Engineer: The target is a lipid/polyisoprenoid-binding YceI-like domain-containing protein from Arcobacteraceae.

Target sequence: MFKILVILSLTLFASANSLTVQNGEITAHTEVLGDNQINPSTKDVKSDLTMTDSIESIKGKIYFDTSSLISDKKTRDEHMYELLNMEKSKTISFDIKSITKIENDYEIKGALTLNGVTKNIKAKISINQKNNEISLNGNFSFNLTDFSMEPPKLMFLTVRNQIDISYHINLEAK

Starting antibody Fv, with heavy (HC) and light (LC) chains each numbered sequentially: VH: EVQLQQSGAELVKPGASVKLSCTASGFTEIVKYMHWVKQRPEQGLEWIGRIQMKSGSARYDPKFQGKATITADTSSNSAYLQVSSLTSEDTAVYYCARRGQVGGPLDYWGQGTSVTVSS VL: DIQMTQTTSSLSASLGDRVTISCRASQDVENFLNWYQQKPDGTVKLLIYYASILQSGVPSRFSGSGSGTDYSLTISNLEQEDVATYFCQQSVIFPFTFGGGTKLEIK

The two are predicted to dock like this:
Amino acid sequence: MFKILVILSLTLFASANSLTVQNGEITAHTEVLGDNQINPSTKDVKSDLTMTDSIESIKGKIYFDTSSLISDKKTRDEHMYELLNMEKSKTISFDIKSITKIENDYEIKGALTLNGVTKNIKAKISINQKNNEISLNGNFSFNLTDFSMEPPKLMFLTVRNQIDISYHINLEAK
Amino acid sequence: EVQLQQSGAELVKPGASVKLSCTASGFTEIVKYMHWVKQRPEQGLEWIGRIQMKSGSARYDPKFQGKATITADTSSNSAYLQVSSLTSEDTAVYYCARRGQVGGPLDYWGQGTSVTVSS
Amino acid sequence: DIQMTQTTSSLSASLGDRVTISCRASQDVENFLNWYQQKPDGTVKLLIYYASILQSGVPSRFSGSGSGTDYSLTISNLEQEDVATYFCQQSVIFPFTFGGGTKLEIK
């Protein structure tokens, strides 16, 4: 007595929107005694992000090529690229681990990778969604020494260890 | 006492390869960048390239790309220069020199290694 | 690439003289300009870095000056031990490049 069991398996796939960068800028601020206008930045921000049903569901990476960081001086850029070990660390990336709503804003946790070193970052972030457009705005700081970078010295002046990051990134959900 | 000790003189035939060594001793901090500089007889100094000792990341003058290979061994505080497909143009003294930071000078130099390419 | 030019290839002077060795860069090197001494036996050492900063252990009769594309090394009160070849070098952009050298001799 053979029983033929026909199992109709329904595979439910959760739909995820890809978030693509429409425009954005990431600026790194540092200082040395006598010059507080050291602001390398990139406008070539890239993403590998997805979102399912809410801002809190956003995950994946925001990244840029190390060579896309540009200041007002090419010589400063070349020294910055060496400090960041561009030959082995061609990209700088932030891997989003979680986004949690807090009152009027969000808390973002993720892993920042630069100079081949990865460190966890927790920061307050402003995230706004309007239809299929999402904007990310915020800032955070890190120390060069946490990423195995020694602050450069020029004569007897040392570049500040603390780097202040600000970012403004506009994404589009597809 | 701080020094960069280089390997001994080499007499080699055209078409061969040679591997030179440079060992750092007496430094209170690990050497960050090791550079190699070529000087042909009666000529000036010519930068070959450098290695970041910790990562093994090497950078070369384009003229030496494919001719020179720079490597490092952090456990022995040593850097190496391999010069391949030797010709009479490769007859030179080869110096190693350290650089302590980004934008900094070559503040300590080895004694130089003489390489003679002859048939 | 940044070309470094030392137009004087050799220089002859007397003990006690003040001599100046010039170096020109093909573009602004922003004071990332270093001076090296190579003794006749081949020994190389750093004299001046960042255009004007004296390396530790170097006699104060050595000094550096300049900015932009034009730099110089000055030796005051010339001594016999200063017989050497002097090289400038930029450390701002890879490949690092040296001047052709200026050989200093004592009359």
């Amino acid at each position: 007595m053979f029983k033929i069991l026909v199992i109709l398996s329904l595979t439910l796939f959760a739909s995820a929107n890809s978030l693509t960068v429409q425009n954005g800028e990431i600026t790194a601020h540092t200082e040395v005694l006598g010059d507080n206008q050291i602001n390398p930045s990139t406008k070539d921000v890239k993403s590998d992000l997805t979102m399912t049903d809410s801002i809190e569901s956003i995950k994946g990476k925001i990244y840029f090529d190390t060579s896309s960081l540009i200041s007002d001086k090419k010589t400063r850029d070349e020294h910055m690229y060496e400090l960041l070990n561009m030959e082995k660390s061609k990209t700088i990336s932030f891997d989003i681990k979680s986004i949690t709503k807090i009152e009027n804003d969000y808390e973002i946790k993720g892993a920042l990778t630069l100079n081949g070193v990865t460190k966890n970052i927790k920061a307050k972030i402003s995230i706004n969604q309007k239809n299929n457009e999402i904007s990310l705005n915020g800032n955070f700081s890190f120390n060069l020494t946490d990423f195995s970078m020694e602050p450069p010295k020029l004569m007897f002046l040392t570049v500040r260890n603390q780097i202040d990051i600000s970012y403004h990134i506009n994404l589009e959900a597809k | 006492e701080v020094q960069l000790q280089q390997s001994g003189a080499e007499l080699v035939k055209p078409g061969a390869s040679v591997k030179l060594s440079c060992t750092a001793s007496g430094f209170t901090e690990i050497v960050k960048y090791m550079h190699w500089v070529k000087q042909r007889p009666e000529q000036g100094l010519e930068w070959i390239g450098r290695i970041q000792m910790k990562s093994g990341s090497a950078r070369y003058d384009p003229k030496f790309q494919g001719k020179a290979t720079i490597t490092a061994d952090t456990s022995s505080n040593s850097a190496y220069l391999q010069v391949s497909s030797l010709t009479s143009e490769d007859t030179a003294v080869y110096y190693c020199a350290r650089r302590g930071q980004v934008g900094g000078p070559l503040d300590y130099w080895g004694q130089g290694t003489s390489v003679t390419v002859s048939s | 690439d940044i070309q470094m030019t030392q137009t004087t290839s050799s220089l002859s002077a007397s003990l006690g003289d003040r001599v100046t060795i010039s170096c020109r860069a093909s573009q602004d090197v922003e004071n990332f300009l270093n001076w090296y001494q190579q003794k006749p036996d081949g020994t190389v050492k750093l004299l001046i870095y960042y255009a004007s900063i004296l390396q530790s252990g170097v006699p104060s009769r050595f000094s550096g000056s300049g900015s932009g594309t034009d730099y110089s090394l000055t030796i005051s009160n010339l001594e016999q031990e200063d017989v050497a070849t002097y090289f400038c070098q930029q450390s701002v952009i890879f490949p690092f490049t040296f001047g052709g050298g200026t050989k200093l001799e004592i009359k």

Analyst: All structures and binding outcomes here are computer predictions, not measurements.

Engineer: The first trial combines HC K54R, HC V102S and LC I93L. How does it fare?

Analyst: It comes out behind in the prediction. HC Val102, in CDR-H3, rests against the target's helical His79, Glu82 and Leu83, whereas the smaller, polar serine keeps only His79. HC Arg54 finds no lasting partner, and LC Leu93 adds target Thr75. Two LC backbone hydrogen bonds to His79 also disappear. Lost nonpolar contact is a plausible cause, though no substitution is isolated.

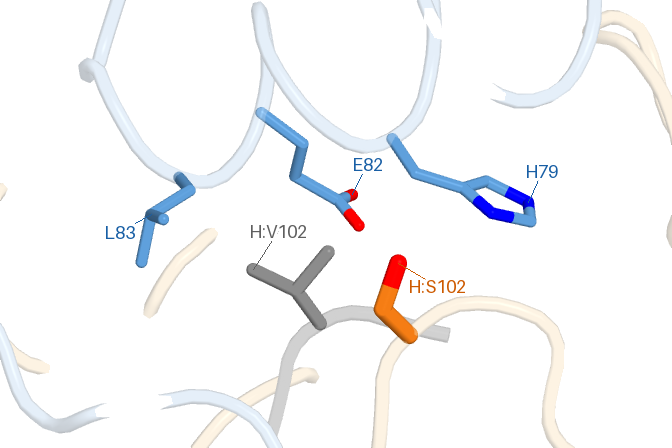
HC V102S beside target His79, Glu82 and Leu83, with the old side chain gray, the new one orange and target residues blue. Dashes in these pictures mark polar contacts in a single prediction; some don't hold up in repeat predictions, and the text doesn't count them.

Engineer: What about HC G103M alone, in CDR-H3?

Analyst: It is predicted to bind more weakly than the starting template. Methionine leans on target His79, which glycine only grazes, but LC Phe32 loses His79 and HC Val102 loses target Glu82. Despite some gains elsewhere, the added bulk seems to displace existing contacts.

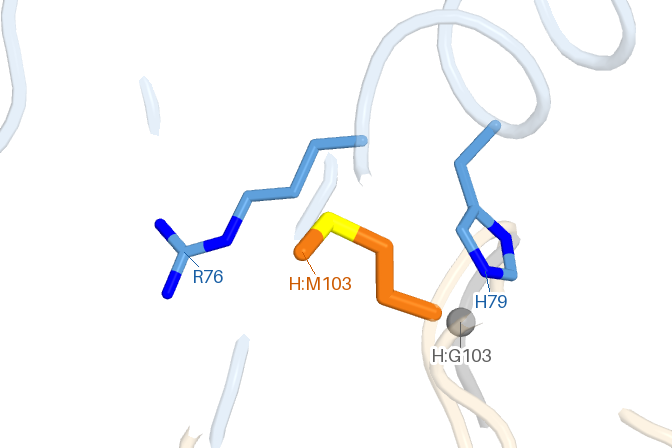
HC G103M near target Arg76 and His79.

Engineer: And HC G100R, in the same loop?

Analyst: The prediction is essentially unchanged, so the template stays. Neither glycine nor arginine holds a contact with the target here.

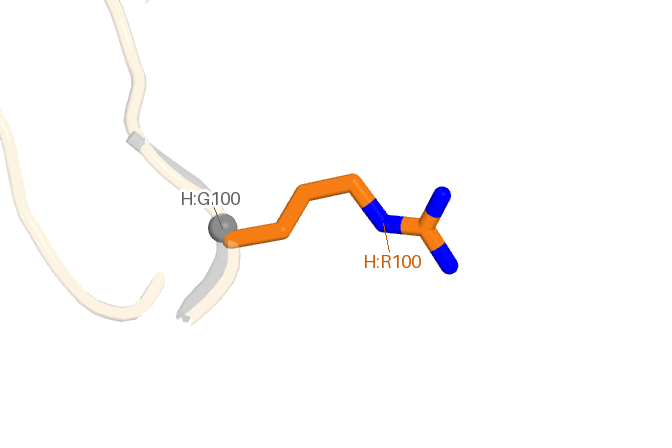
HC G100R, with no target residue close enough to draw.

Engineer: What happens with LC F32L, Y50N and F94I?

Analyst: The predicted effect is strongly negative. In the template, LC Phe32 meets target His79 and Leu154, LC Tyr50 covers Leu154 and Met155, and LC Phe94 lies against Glu82. Removing three broad rings probably costs too much fitted surface, but the variant has no reliable placement from which to read new contacts.

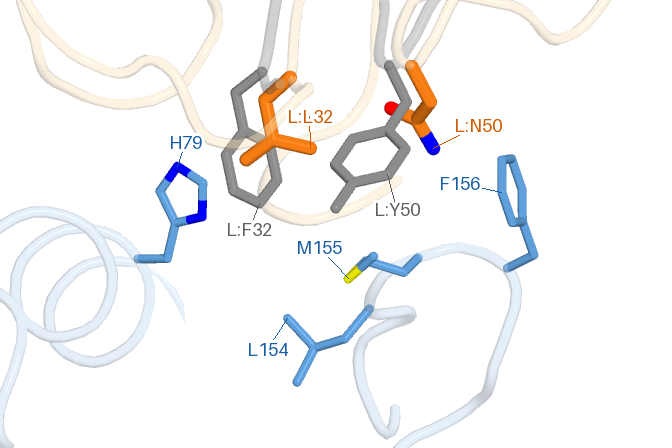
LC F32L and Y50N near target His79, Leu154, Met155 and Phe156.

Engineer: Next come HC Y33F and R50W, with LC V92N and F94W.

Analyst: This is expected to be a much weaker binder, again with uncertain placement. HC Arg50 normally forms salt bridges with target Glu82 and Glu87, which tryptophan cannot do. HC Tyr33 and LC Phe94 also border Glu82, while LC Val92 sits against target Thr75. Disturbing so much around one helix may explain the drop.

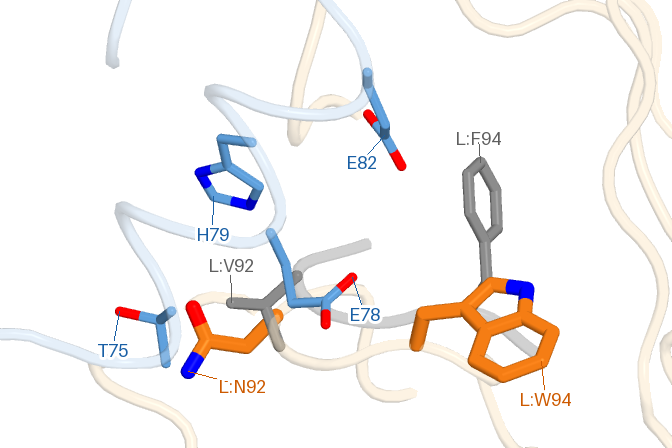
LC V92N and F94W near target Thr75, Glu78, His79 and Glu82.

Engineer: How about HC S57G, A58T, G100R and G104R?

Analyst: The design comes out ahead in the prediction and becomes the template, carrying all four forward. HC Arg104 hydrogen-bonds to the backbone of target Lys153, where glycine offers no contact. In CDR-H2, Gly57 gives up serine's hydrogen bonds to target Asn85 and Glu87, but HC Ser55 picks up Asn85. HC Thr58 only brushes Glu87, and HC Arg100 remains unengaged. The new loop anchor is a likely contributor, though it is not isolated.

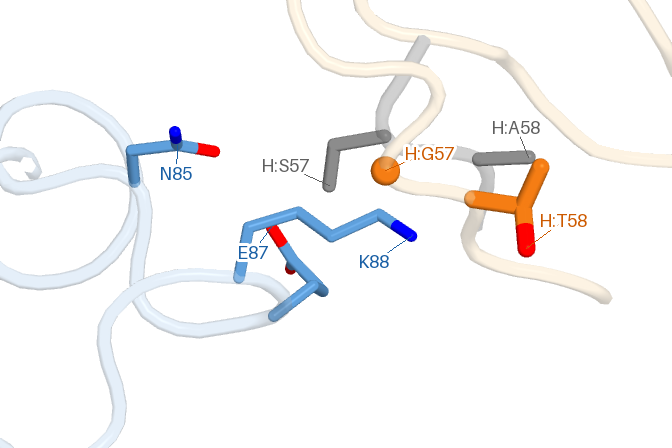
HC S57G and A58T beside target Asn85, Glu87 and Lys88.

Engineer: On that template, what do HC Q52R, G57S and G103P do?

Analyst: They leave it far behind in the prediction. HC Arg52 adds a hydrogen bond to the target's Glu82 backbone, HC Ser57 bonds to Asn85, and HC Pro103 meets Leu154. However, HC Val102 loses target Leu83, and LC Ser91 loses its bond to His79. Proline may constrain CDR-H3 awkwardly, but the contacts don't explain so large a fall.

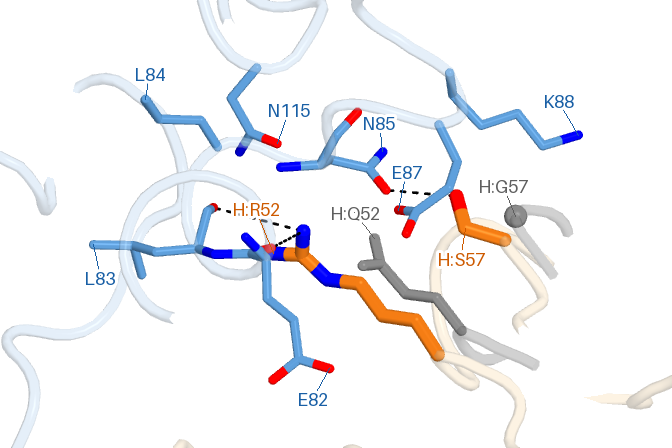
HC Q52R and G57S near target Glu82, Leu83, Asn85, Glu87 and Lys88.

Engineer: And HC Y33R and G57L with LC I93M?

Analyst: That combination is predicted to bind much more weakly. HC Tyr33, in CDR-H1, lies against target Glu82, while arginine leaves it and merely skims Glu150. HC Leu57 gains contact with target Asn85 and Lys88, but HC Ser55 loses its Asn85 bond. LC Met93 keeps target Glu78 and drops Thr75. I suspect the ring's fit matters more than an extra positive charge.

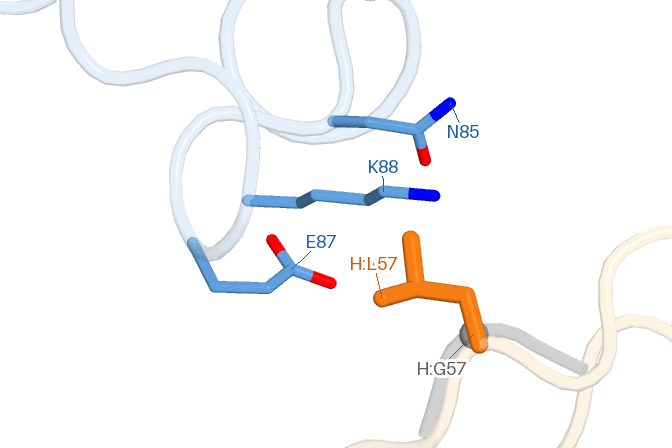
HC G57L near target Asn85, Glu87 and Lys88, with the old binder laid onto the new pose.

Engineer: What about LC F32Y alone, in CDR-L1?

Analyst: It comes out about level in the prediction and is not kept. Tyrosine retains target His79 and trades Leu154 for Thr75, while LC Ser91 loses its His79 bond. Either ring appears acceptable.

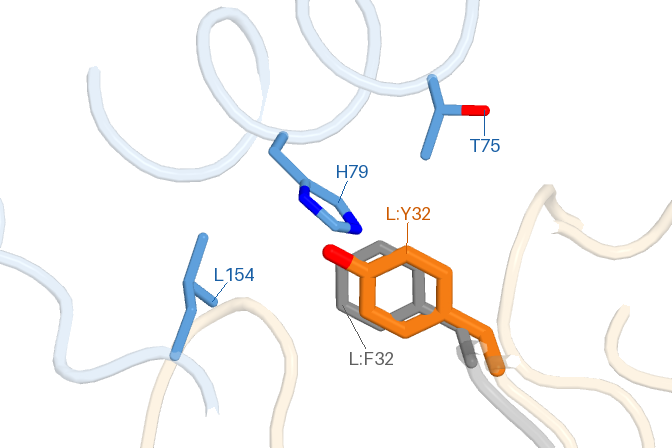
LC F32Y among target Thr75, His79 and Leu154.

Engineer: How do HC S55Q, G57E and G103P fare?

Analyst: The predicted effect is negative. HC Glu57 hydrogen-bonds to the backbone of target Met86 and Glu87, and HC Gln55 contacts Asn85 and Lys88, while HC Pro103 holds nothing. The binder shifts, HC Tyr33 and Val102 leave target Glu82, and HC Arg50 loses its Glu87 salt bridge. The extra loop contacts seem to come at the expense of more central ones.

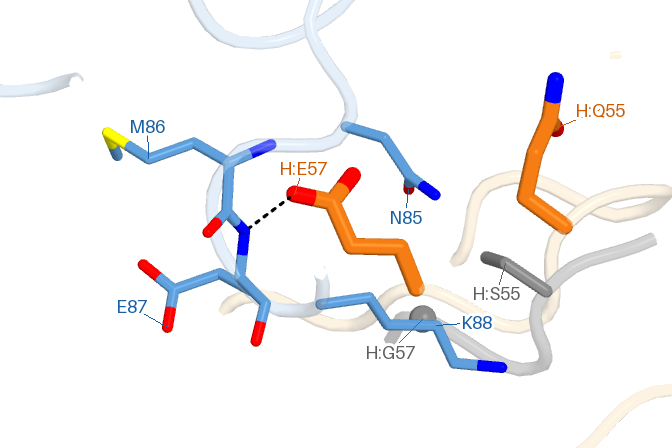
HC G57E and S55Q beside target Asn85, Met86, Glu87 and Lys88.

Engineer: Next are HC R50F, V102I and R104S, with LC I53K.

Analyst: This is expected to be a weaker binder. HC Phe50 still touches target Glu82 but forfeits both salt bridges, and HC Ser104 loses the Lys153 backbone bond. HC Ile102 preserves valine's contacts, while LC Lys53 moves from target Met155 to Phe156. The missing arginines are plausible causes.

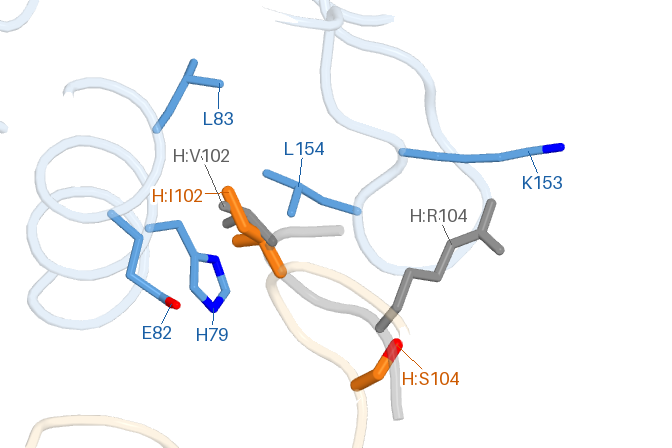
HC V102I and R104S near target His79, Glu82, Leu83, Lys153 and Leu154.

Engineer: What about HC I30T and Q52V with LC I93L?

Analyst: It is predicted to bind more tightly, and all three enter the template. HC position 30 stays off the target, and HC Val52 touches target Asn85 less than glutamine does. LC Leu93, in CDR-L3, keeps target Glu78 and swaps Thr75 for Lys74. HC Arg59 gains a salt bridge to Glu78, but that also appears in variants that fall behind, so the contacts offer no clear explanation.

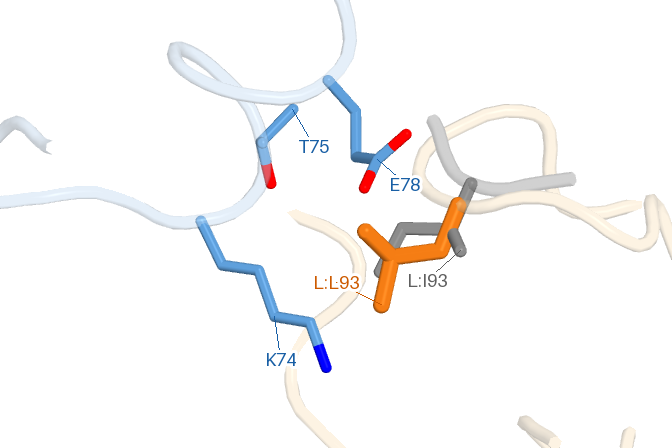
LC I93L beside target Lys74, Thr75 and Glu78.

Engineer: And HC G103M again, on this template?

Analyst: This time it comes out ahead in the prediction and is kept. Where glycine only grazes target His79 and Leu154, methionine nestles among both, plus Pro152 and Leu157. LC Tyr49 also gains Leu154, and LC Tyr50 gains Leu157. A flexible, nonpolar side chain suits this hydrophobic patch. Since the same substitution hurts the starting design, intervening changes, perhaps HC Arg104, presumably position the loop to accommodate it.

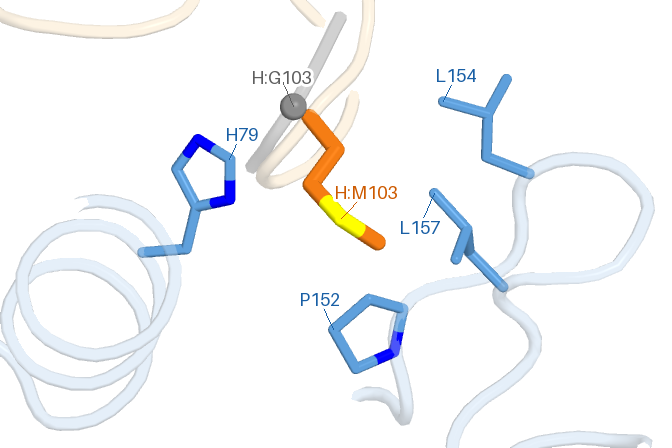
HC G103M among target His79, Pro152, Leu154 and Leu157.

Engineer: What does HC R104I do alone?

Analyst: Its predicted effect is negative. Isoleucine's side chain cannot donate arginine's hydrogen bond to the target's Lys153 backbone, and only skirts Lys153 and Leu154. HC Gln101 also loses its bond to target Pro151, and HC Val102 loses His79. This supports arginine's role in holding CDR-H3 against the target loop.

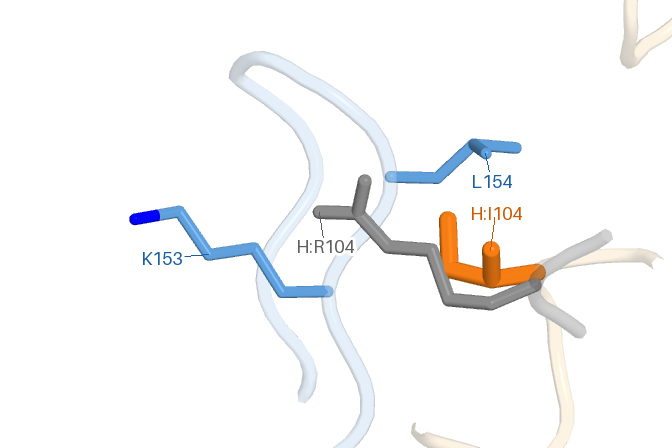
HC R104I near target Lys153 and Leu154.

Engineer: And HC V102M, M103K and R104Y with LC F94E?

Analyst: The design is expected to be a far weaker binder, with no dependable pose. HC Val102's fit and HC Arg104's anchor are both altered. Lysine brings charge to HC Met103's nonpolar site, and glutamate replaces the LC ring beside the target's acidic Glu82. Any of these could contribute.

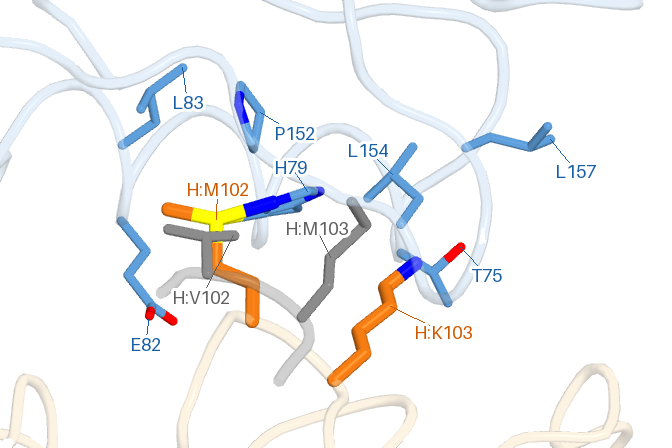
HC V102M and M103K near target His79, Glu82, Leu83, Pro152, Leu154 and Leu157.

Engineer: Which design is best overall?

Analyst: The template carrying HC I30T, Q52V, S57G, A58T, G100R, G103M and G104R, plus LC I93L. It is predicted to bind much more tightly than the start, with a confidently modelled interface.

Its sequence is: VH: EVQLQQSGAELVKPGASVKLSCTASGFTETVKYMHWVKQRPEQGLEWIGRIVMKSGGTRYDPKFQGKATITADTSSNSAYLQVSSLTSEDTAVYYCARRRQVMRPLDYWGQGTSVTVSS VL: DIQMTQTTSSLSASLGDRVTISCRASQDVENFLNWYQQKPDGTVKLLIYYASILQSGVPSRFSGSGSGTDYSLTISNLEQEDVATYFCQQSVLFPFTFGGGTKLEIK

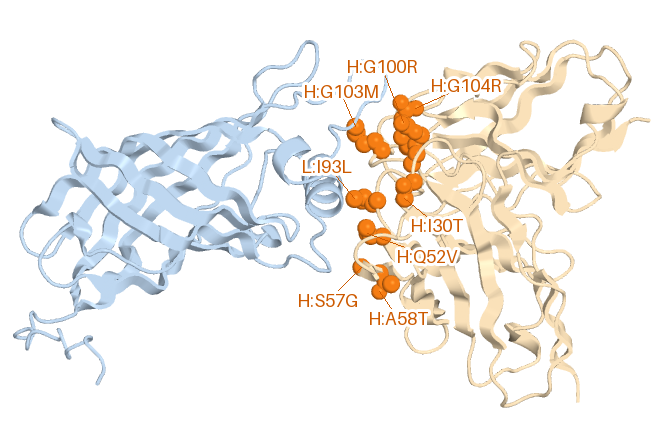
The whole final complex, with the target pale blue, the binder pale orange and side chains that differ from the start as orange spheres.

Engineer: So what does this target want from a binder?

Analyst: The predictions favor positive charge at its Glu82 and Glu87, supplied by HC Arg50, Arg59 and Arg99, with the rings of HC Tyr33 and LC Phe94 flanking Glu82. They favor a compact nonpolar residue at HC 102 against target His79 and Leu83, and aromatics at LC 32 and 50 around Leu154. The target's Lys153 backbone takes hydrogen bonds from HC Gln101 and Arg104. In that setting, methionine at HC 103 fills the patch between target His79 and Leu157.

Variants that strip those rings or arginines, put proline or lysine at HC 103, or enlarge HC Gly57 all fare worse in the predictions, although mostly alongside other substitutions. Above all, avoid adding peripheral contacts at the cost of those around target His79 and Glu82.